Designing an antibody against a PadR domain

A glutamate in a surface loop is the landmark of this site, with several heavy-chain residues of the starting antibody gathered around it. It belongs to the target, a transcription regulator PadR N-terminal domain-containing protein from Bacteroidota.

Target sequence: MSEYSLGSLEETILVIVLMKEESYGVEIAKVYENHVKQSISLPAIHIVLKRLEKKGLVKSSFGEPTPERGGKRKKYYQGTPAGYRIAQELQQRRSEMWSLVPKTSLQYGLI

Starting antibody Fv: VH: EVQLVESGGGLVQPGGSLRLSCAASGFSILEKFIHWVRQAPGKGLEWVAATNADKGVTTYADSVKGRFTISADTSKNTAYLQMNSLRAEDTAVYYCARVGLGLDNAFLYWGQGTLVTVSS VL: DIQMTQSPSSLSASVGDRVTITCRASQSIYNRLAWYQQKPGKAPKLLIYSDDDLLSGVPSRFSGSRSGTDFTLTISSLQPEDFATYYCQQNDKGYTFGQGTKVEIK

Modelled complex:
């Protein structure tokens, strides 16, 4: 629907959340830096996650407290059914647009 | 309270088919992925497949792609592993498993396993 | 594809010994490594997640550590009930288990 217009960073973070059943902000930042080859701040990750959650594409929950984490609950994120569907639709759209690029241009490096 | 119970294992000839079941209790299979992990006799563990019916996601190990199909029946809270074109190397105990909440995708819950023997 | 190379394949040790088991990832997986214990005829049992986080109820003699792509499970003082096979598992990109380490009590 209209609310699923995603910016490039939102789409990237959404895909990272979908890579795993659950993810934490620090983990998402690390995956982003490893694959995008650019640093990203934890506050920026959380702002994007909040936007994605507001759009219904991810959801957050708290894990169980453990002695190893000083008894504090860790906030984790998961994809929603809409999140998986929308990410797949965006990838399909991108693939369809690429199929329109003439092979001659790709072959001769014109792109 | 979380329990996973596998069933449907048995003896089957090469090229044959078998369907395994993983009945879940203590949680809804709409909430979590159900994973299949197998272990050949005397060998190590191998992840096989996973599904979540609500999210419409299925994934498979390369060793079983095209031969195995994972599915779920949410009304029975049960996941299935349909195994076709079975080979001797598919002989294993098949476990279903689920991650633990907040345990960084580690498998906290396991069923007891069901033995599949592929032998002529 | 991430491969997990586990060593040794087996070891024998006495009650009270310090035991170490090593698992090496073929590429960086950060801390996304779990350790499992499996006794004959039983399903695997989670011990450690996130390379060094001990699951509640697991004895404190078990610990995990990481140096780069090398991960270590340590049993500080081996007990008779620790006779089992131990598996590492990466969960950074899919799920891959090491081949296992059988710990035998002398």
């Amino acid at each position: 629907m209209s609310e699923y217009s995603l910016g490039s960073l939102e789409e990237t973070i959404l895909v990272i959340v979908l890579m795993k059943e659950e993810s934490y902000g620090v983990e998402i930042a690390k995956v982003y830096e490893n694959h995008v080859k650019q640093s990203i701040s934890l506050p920026a990750i959380h702002i994007v996650l909040k936007r994605l959650e507001k759009k219904g594409l991810v959801k957050s929950s708290f894990g169980e407290p453990t002695p190893e984490r000083g008894g504090k609950r860790k906030k984790y994120y998961q994809g929603t059914p809409a999140g998986y569907r929308i990410a797949q639709e965006l990838q399909q759209r991108r693939s369809e647009m690429w199929s329109l690029v003439p092979k001659t241009s790709l072959q001769y490096g014109l792109i | 309270e979380v329990q996973l119970v596998e069933s449907g294992g048995g003896l089957v000839q090469p090229g044959g088919s078998l369907r395994l079941s993983c009945a879940a209790s203590g949680f809804s299979i709409l909430e979590k992925f159900i994973h299949w992990v197998r272990q050949a006799p005397g060998k190590g563990l191998e992840w096989v497949a996973a599904t979540n019916a609500d999210k419409g996601v299925t994934t498979y190990a390369d060793s079983v792609k095209g031969r195995f199909t994972i599915s779920a029946d949410t009304s029975k809270n049960t996941a299935y592993l349909q195994m076709n074109s079975l080979r001797a190397e598919d002989t294993a105990v098949y476990y279903c498993a689920r991650v633990g909440l907040g345990l960084d995708n580690a498998f906290l819950y396991w069923g007891q396993g069901t033995l599949v023997t592929v032998s002529s | 594809d991430i491969q997990m190379t586990q060593s040794p394949s087996s070891l024998s040790a006495s009650v009270g010994d310090r035991v170490t088991i090593t698992c090496r990832a073929s590429q960086s997986i950060y801390n996304r490594l779990a350790w499992y214990q499996q006794k004959p005829g039983k399903a695997p049992k989670l011990l450690i997640y996130s390379d060094d986080d001990l699951l509640s109820g697991v004895p404190s003699r078990f610990s995990g550590s990481r140096s780069g792509t090398d991960f270590t499970l340590t049993i500080s003082s081996l007990q008779p009930e620790d006779f089992a096979t131990y598996y590492c598992q990466q969960n950074d990109k899919g799920y891959t288990f090491g081949q296992g380490t059988k710990v035998e009590i002398k």

Binder residues carry H: for the heavy chain or L: for the light chain, while target residues, such as that glutamate, E21, have no prefix. Numbering is sequential along each chain. All structures and binding effects here are computed rather than measured, and may be mistaken. Each mutant is made from the best design so far, the incumbent, and compared with it.

Q: Would H:F33I/G102N/N105T be a stronger or a weaker candidate for binding?

A: Much weaker, the prediction says. In the starting design, H:F33 in CDR-H1 rests against E21 and hydrogen-bonds to it through its backbone. In CDR-H3, the H:G102 backbone bonds to E22 and Y24, and H:N105 to the backbone of E21 and E22. The mutant cannot be placed reliably, perhaps because so much of the hold on one loop is altered at once.

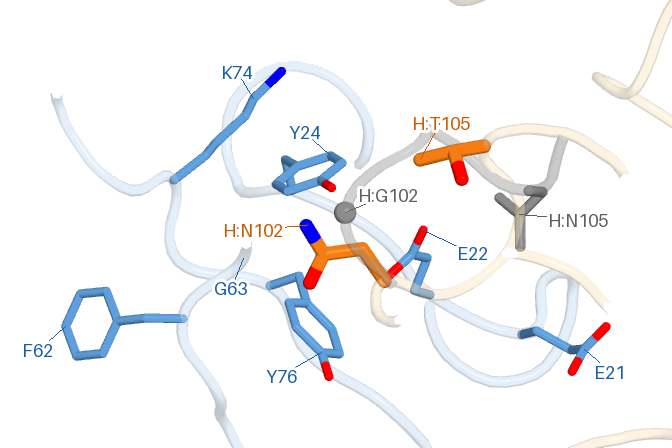
H:G102N/N105T laid onto the incumbent's pose near E21, E22 and Y24, with old side chains gray, new ones orange and target residues blue. The close-ups each come from a single predicted structure, whose polar contacts are dashed; the text counts only contacts that most of the models share.

Q: Tighter or looser binding after L:Y30L/L55P?

A: Tighter, as modelled, and this becomes the incumbent. In CDR-L1, L:Y30 lies against K30, whereas the leucine meets V31 and N34 further along the helix, where a compact nonpolar side chain may fit better. H:K55 also gains a hydrogen bond to Q78. Position L:55 in CDR-L2 makes no lasting contact before or after, though an indirect effect is possible.

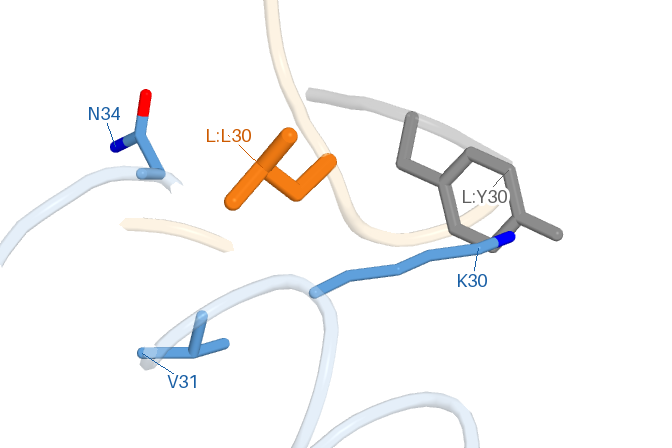
L:Y30L beside K30, V31 and N34.

Q: Does H:E31W/D54W/N105Y push affinity up or down?

A: Far down, by prediction, so the incumbent stays. Large aromatics replace H:E31, which grazes Q78, H:D54, which sits against P81, and H:N105, which bonds to the target's loop backbone. No dependable pose emerges, so crowding is only a plausible explanation.

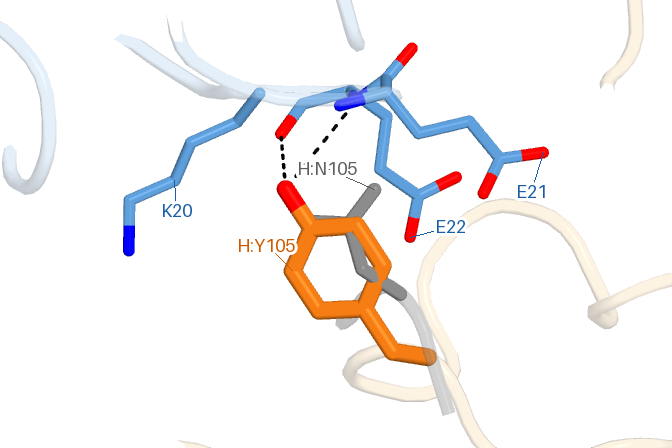
H:N105Y beside K20, E21 and E22.

Q: Is H:L103E with L:R32Q beneficial, detrimental or neutral?

A: Strongly detrimental to predicted binding, and the pair is dropped. Neither H:L103 in CDR-H3 nor L:R32 in CDR-L1 holds a steady contact in this incumbent, and the mutant's placement is uncertain. The contacts do not explain the loss.

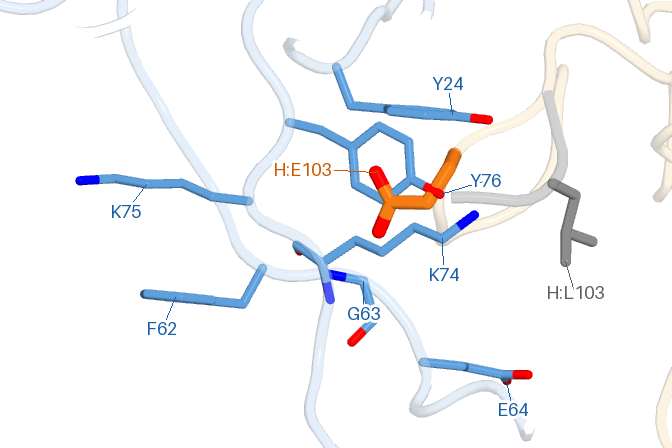
H:L103E laid onto the incumbent's pose near Y24, E64, K74 and Y76.

Q: True or false: H:F33G/L101M/L103N with L:D92L makes a weaker binder.

A: True, it is predicted to be far weaker, with no trustworthy pose. Glycine removes the ring that lies on E21. The other positions have less to lose: H:L101 skims E22 and S61 to G63, L:D92 brushes K20, and H:L103 has no stable partner. The missing ring is a natural suspect, but its effect is not isolated.

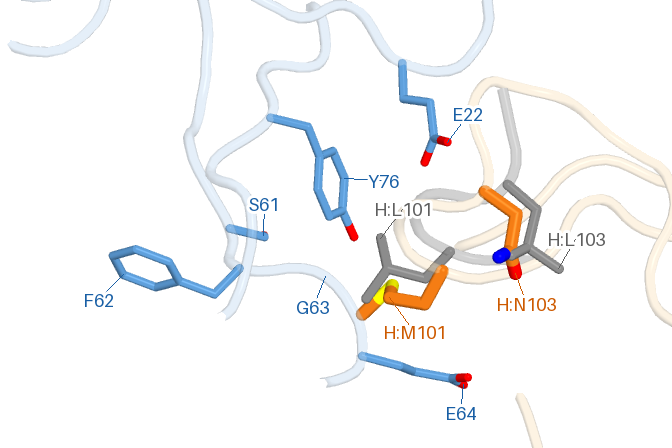
H:L101M/L103N near E22, S61 to E64, and Y76.

Q: Would H:D54L with L:N31G/Y95K be a stronger or a weaker candidate?

A: Much weaker, as computed, and the incumbent stands. Beforehand, H:D54 in CDR-H2 leans on P81, while L:N31 and L:Y95 lightly touch K20 and E21 respectively. A lysine near a glutamate looks attractive on paper, but this mutant has no reliable structure in which to check the pairing or trace the loss.

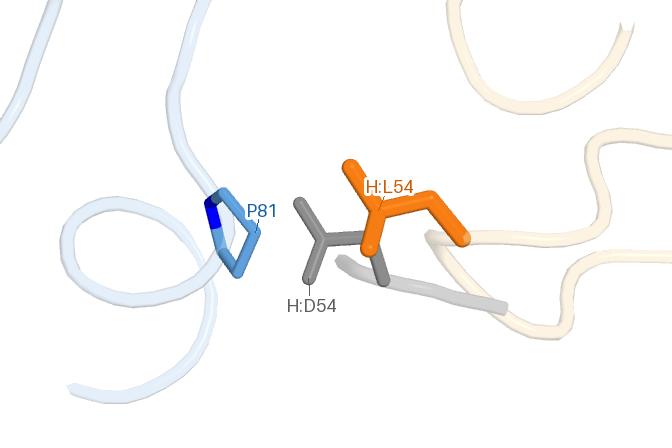
H:D54L beside P81.

Q: Tighter or looser after H:L103G with L:S28L/N31D/D92Y?

A: Tighter, by prediction, and all four changes carry forward. Where L:D92 in CDR-L3 only brushes K20, the tyrosine lies against M19, V31 and H35, hydrogen-bonds to N34 and H35, and bonds to K20 through its backbone. A ring tipped with a hydroxyl suits such a partly nonpolar, partly polar patch. H:G103 gains a backbone bond to E22, L:L28 just reaches N34, and L:D31 gives up the faint contact with K20.

The pose also shifts, bringing L:L30 onto K30, L:R32 onto E27 and L:Y95 into a hydrogen bond with E21, while H:G102 loses its bond to E22 and H:K55 leaves P81. The tyrosine is the most visible gain, but credit belongs to the set.

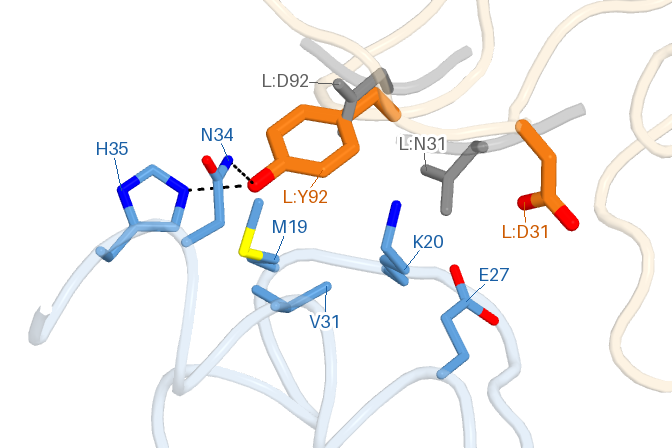
L:N31D/D92Y with M19, K20, E27, V31, N34 and H35.

Q: In your view, does H:F33Y/K55L/G103L move affinity up or down?

A: Down, in the model, so it is not kept. H:K55 in CDR-H2 hydrogen-bonds to Q78 and the G79 backbone while lying along Y84. Leucine touches T80, P81 and Y84 but has no amine to make those bonds. H:Y33 trades its backbone bond to E21 for a bond to Y84, and L:Y92 loses packing on V31 and H35. H:L103 retains the backbone bond to E22, which therefore does not require glycine.

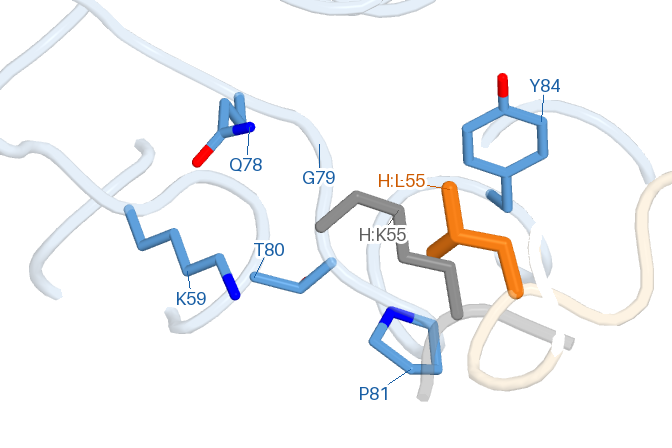
H:K55L among Q78, G79, T80, P81 and Y84.

Q: Which label fits L:Y92Q/Y95S: beneficial, detrimental or neutral?

A: Detrimental, with a large predicted loss. Neither replacement in CDR-L3 keeps a steady contact, so the L:Y92 network and the L:Y95 bond to E21 both vanish, along with CDR-L1 packing on K30 and E27. Glutamine and serine can form hydrogen bonds, but probably lack the reach and flat surface of the tyrosines.

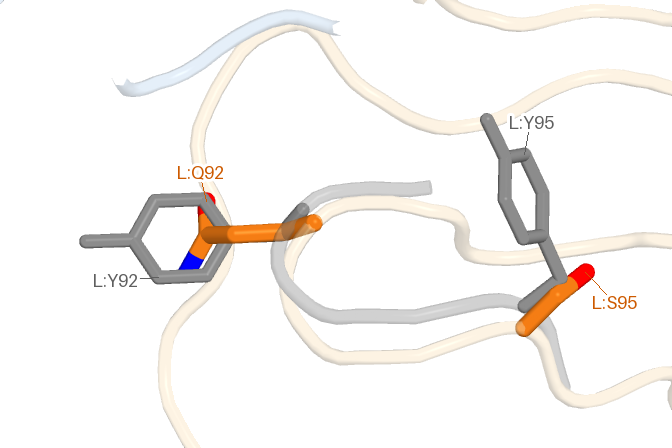
L:Y92Q/Y95S, with the incumbent laid onto the mutant's pose and no target residue near enough to draw.

Q: True or false: H:F33I/H35Y/G103Y with L:Y49H weakens binding.

A: True, predicted binding falls steeply, and no convincing pose is found. In the incumbent, H:F33 and H:H35 both hold E21, H:G103 bonds to E22, and the framework residue L:Y49 skims T66, E68 and R69. Reshaping the side chains around the two glutamates may spoil a close fit.

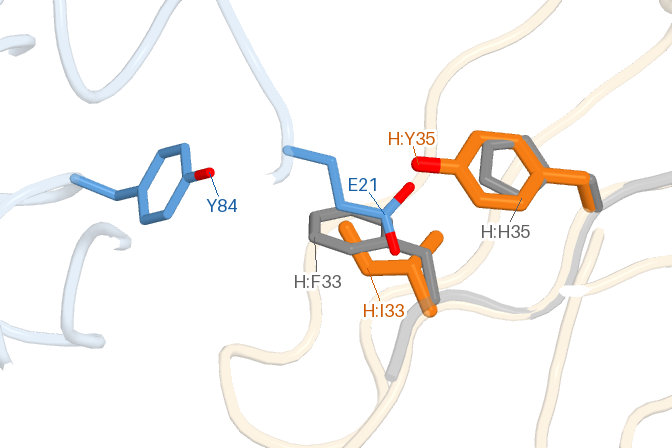
H:F33I/H35Y laid onto the incumbent's pose beside E21 and Y84.

Q: Would H:F33Y with L:D53Y be a stronger or a weaker candidate?

A: Weaker, the model suggests, and the incumbent remains. This time H:Y33 keeps the E21 contacts and adds a hydrogen bond to Y84, and L:D31 gains a salt bridge to K30. However, L:Y53 lacks the aspartate's light touch on E68, H:K55 loses its bond to G79, and L:Y92 comes off V31. The new bonds apparently do not repay the losses elsewhere.

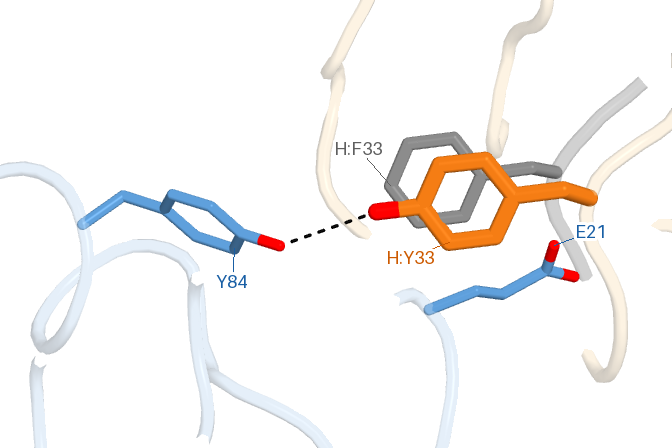
H:F33Y beside E21 and Y84.

Q: Tighter or looser after L:R32L/P55L/S56R?

A: Tighter, as predicted, making this the new incumbent. In CDR-L2, L:P55 and L:S56 only graze E68. The restored L:L55 now presses against it, while L:R56 stretches along P67 to G70, bonding to the P67 backbone and pairing backbone to backbone with E68. H:L101 settles onto R69 and H:L108 onto E68.

Meanwhile L:L32 still lies on E27 but gives up the arginine's salt bridge, and L:L30 leaves V31. Engaging a second target loop plausibly drives the gain, although the three changes are not separated here.

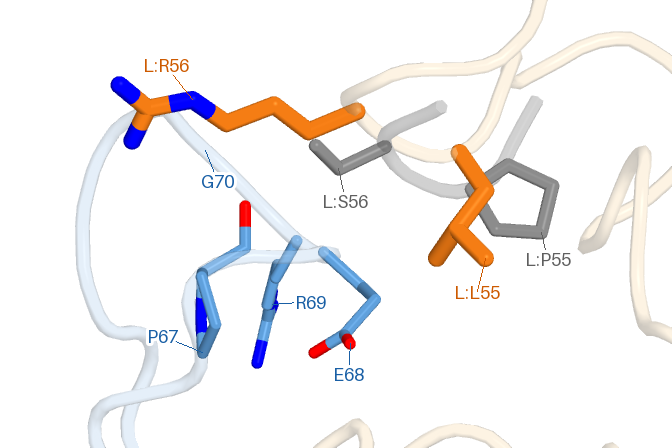
L:P55L/S56R beside P67, E68, R69 and G70.

Q: Does H:F33P with L:N91D send affinity up or down?

A: Sharply down, as computed, so both are discarded. The original residues make backbone hydrogen bonds, H:F33 to E21 and L:N91 to K20. Proline lacks both the aromatic ring and a backbone NH, and aspartate brings negative charge toward a loop bearing two glutamates. Either could hurt, but the mutant's pose is too uncertain to tell.

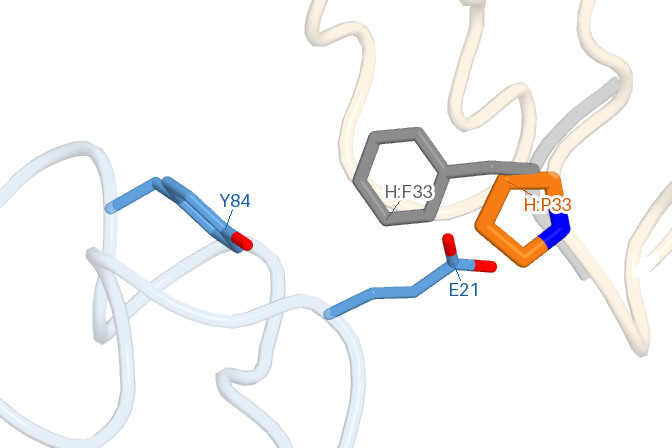
H:F33P laid onto the incumbent's pose beside E21 and Y84.

Q: Beneficial, detrimental or neutral: H:K55T/N105H/Y109T with L:L30W?

A: Highly detrimental, by prediction. H:T55 still touches Y84 but lacks lysine's bonds to Q78 and G79, presumably being too short. H:H105 bonds to E27 instead of the E22 backbone, H:T109 loses a slight contact with T66, and L:W30 scarcely meets K30, on which the leucine rests. Despite new contacts with Q78, K59 and E64 elsewhere, CDR-H3 loses packing on E68 and R69.

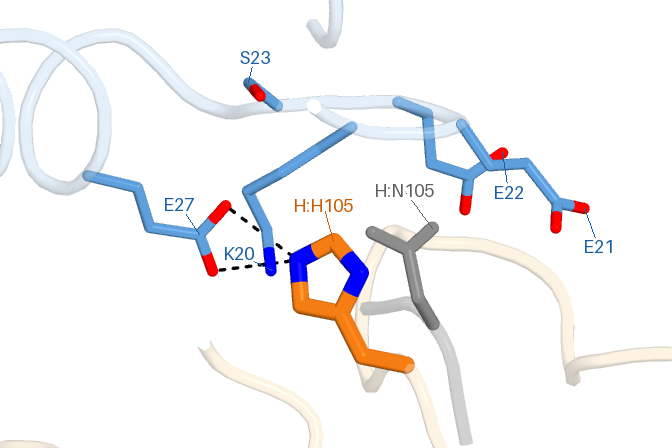
H:N105H among K20, E21, E22, S23 and E27.

Q: True or false: L:L30Y/L32R makes a weaker binder.

A: True, it is expected to be much weaker, so both leucines stay. Restoring these starting residues recovers the salt bridge to E27, yet L:Y30 only skims K30 and N34. L:R56 also loses its backbone pairing with E68, L:Y92 its packing on M19, and H:N105 its packing on E22. Larger side chains against the helix may disturb how the whole antibody sits.

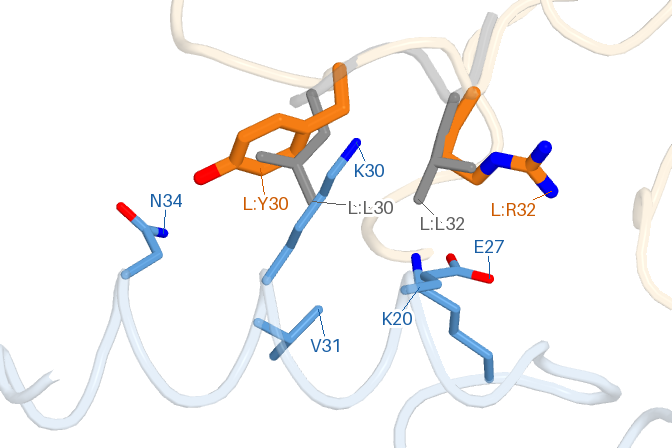
L:L30Y/L32R with K20, E27, K30, V31 and N34.

Q: Would L:L55H/Y92H be a stronger or a weaker candidate?

A: Far weaker, in the prediction. L:H55 loses the leucine's contact with E68, and L:H92 retains only the backbone bond to K20, suggesting that its smaller ring cannot span the patch that tyrosine covers. H:L101 and H:G102 also release R69, and gains at H:N105 and L:L30 appear not to compensate.

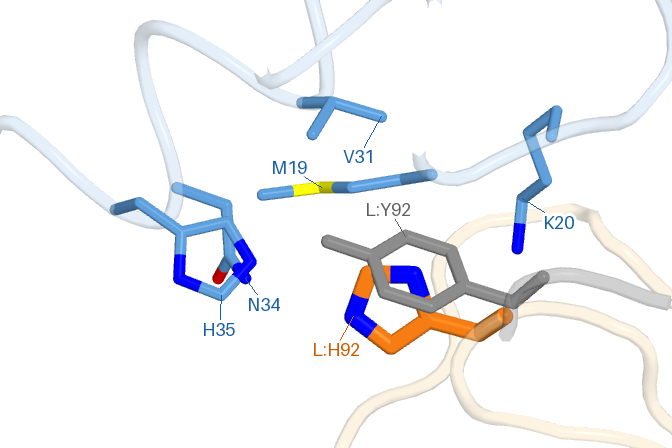
L:Y92H with M19, K20, V31, N34 and H35.

The best design overall is the incumbent established by L:R32L/P55L/S56R. It differs from the start by H:L103G and L:S28L/Y30L/N31D/R32L/S56R/D92Y, with L:55 back at its original leucine. It is predicted to bind far better than the start, and its interface is modelled with confidence.

Final sequence: VH: EVQLVESGGGLVQPGGSLRLSCAASGFSILEKFIHWVRQAPGKGLEWVAATNADKGVTTYADSVKGRFTISADTSKNTAYLQMNSLRAEDTAVYYCARVGLGGDNAFLYWGQGTLVTVSS VL: DIQMTQSPSSLSASVGDRVTITCRASQLILDLLAWYQQKPGKAPKLLIYSDDDLLRGVPSRFSGSRSGTDFTLTISSLQPEDFATYYCQQNYKGYTFGQGTKVEIK

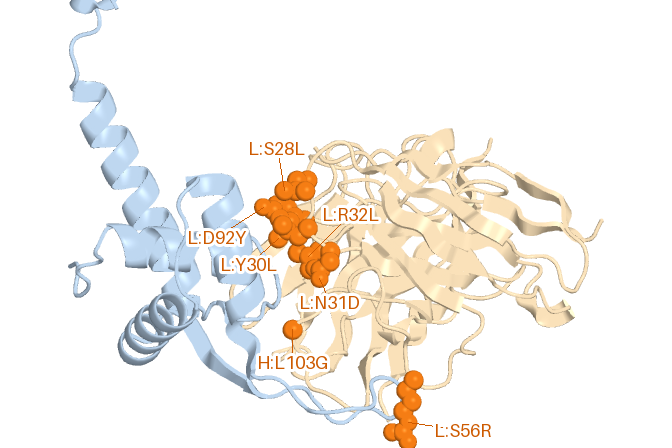
The whole final complex, with the target pale blue, the binder pale orange and side chains that differ from the start as orange spheres.

The predictions favor a binder that surrounds E21 and E22. H:F33 and H:V99 supply nonpolar packing, H:H35, H:N105, L:Y95 and the H:G103 backbone supply hydrogen bonds, and H:K32 pairs with the charge of E22. Along the neighbouring helix, they favor leucines at L:30 and L:32 and a tyrosine at L:92 that both packs and bonds. They also favor a long lysine at H:55 reaching Q78 and G79, and leucine at L:55 with arginine at L:56 to hold the P67 to G70 loop alongside CDR-H3.

They argue against replacing H:F33 or H:N105, shortening H:K55, shrinking the CDR-L3 tyrosines, putting large aromatics at L:30, or gaining one salt bridge at the expense of the wider fit. Because every mutant combines several changes, these preferences are firmer for the combinations than for any single position.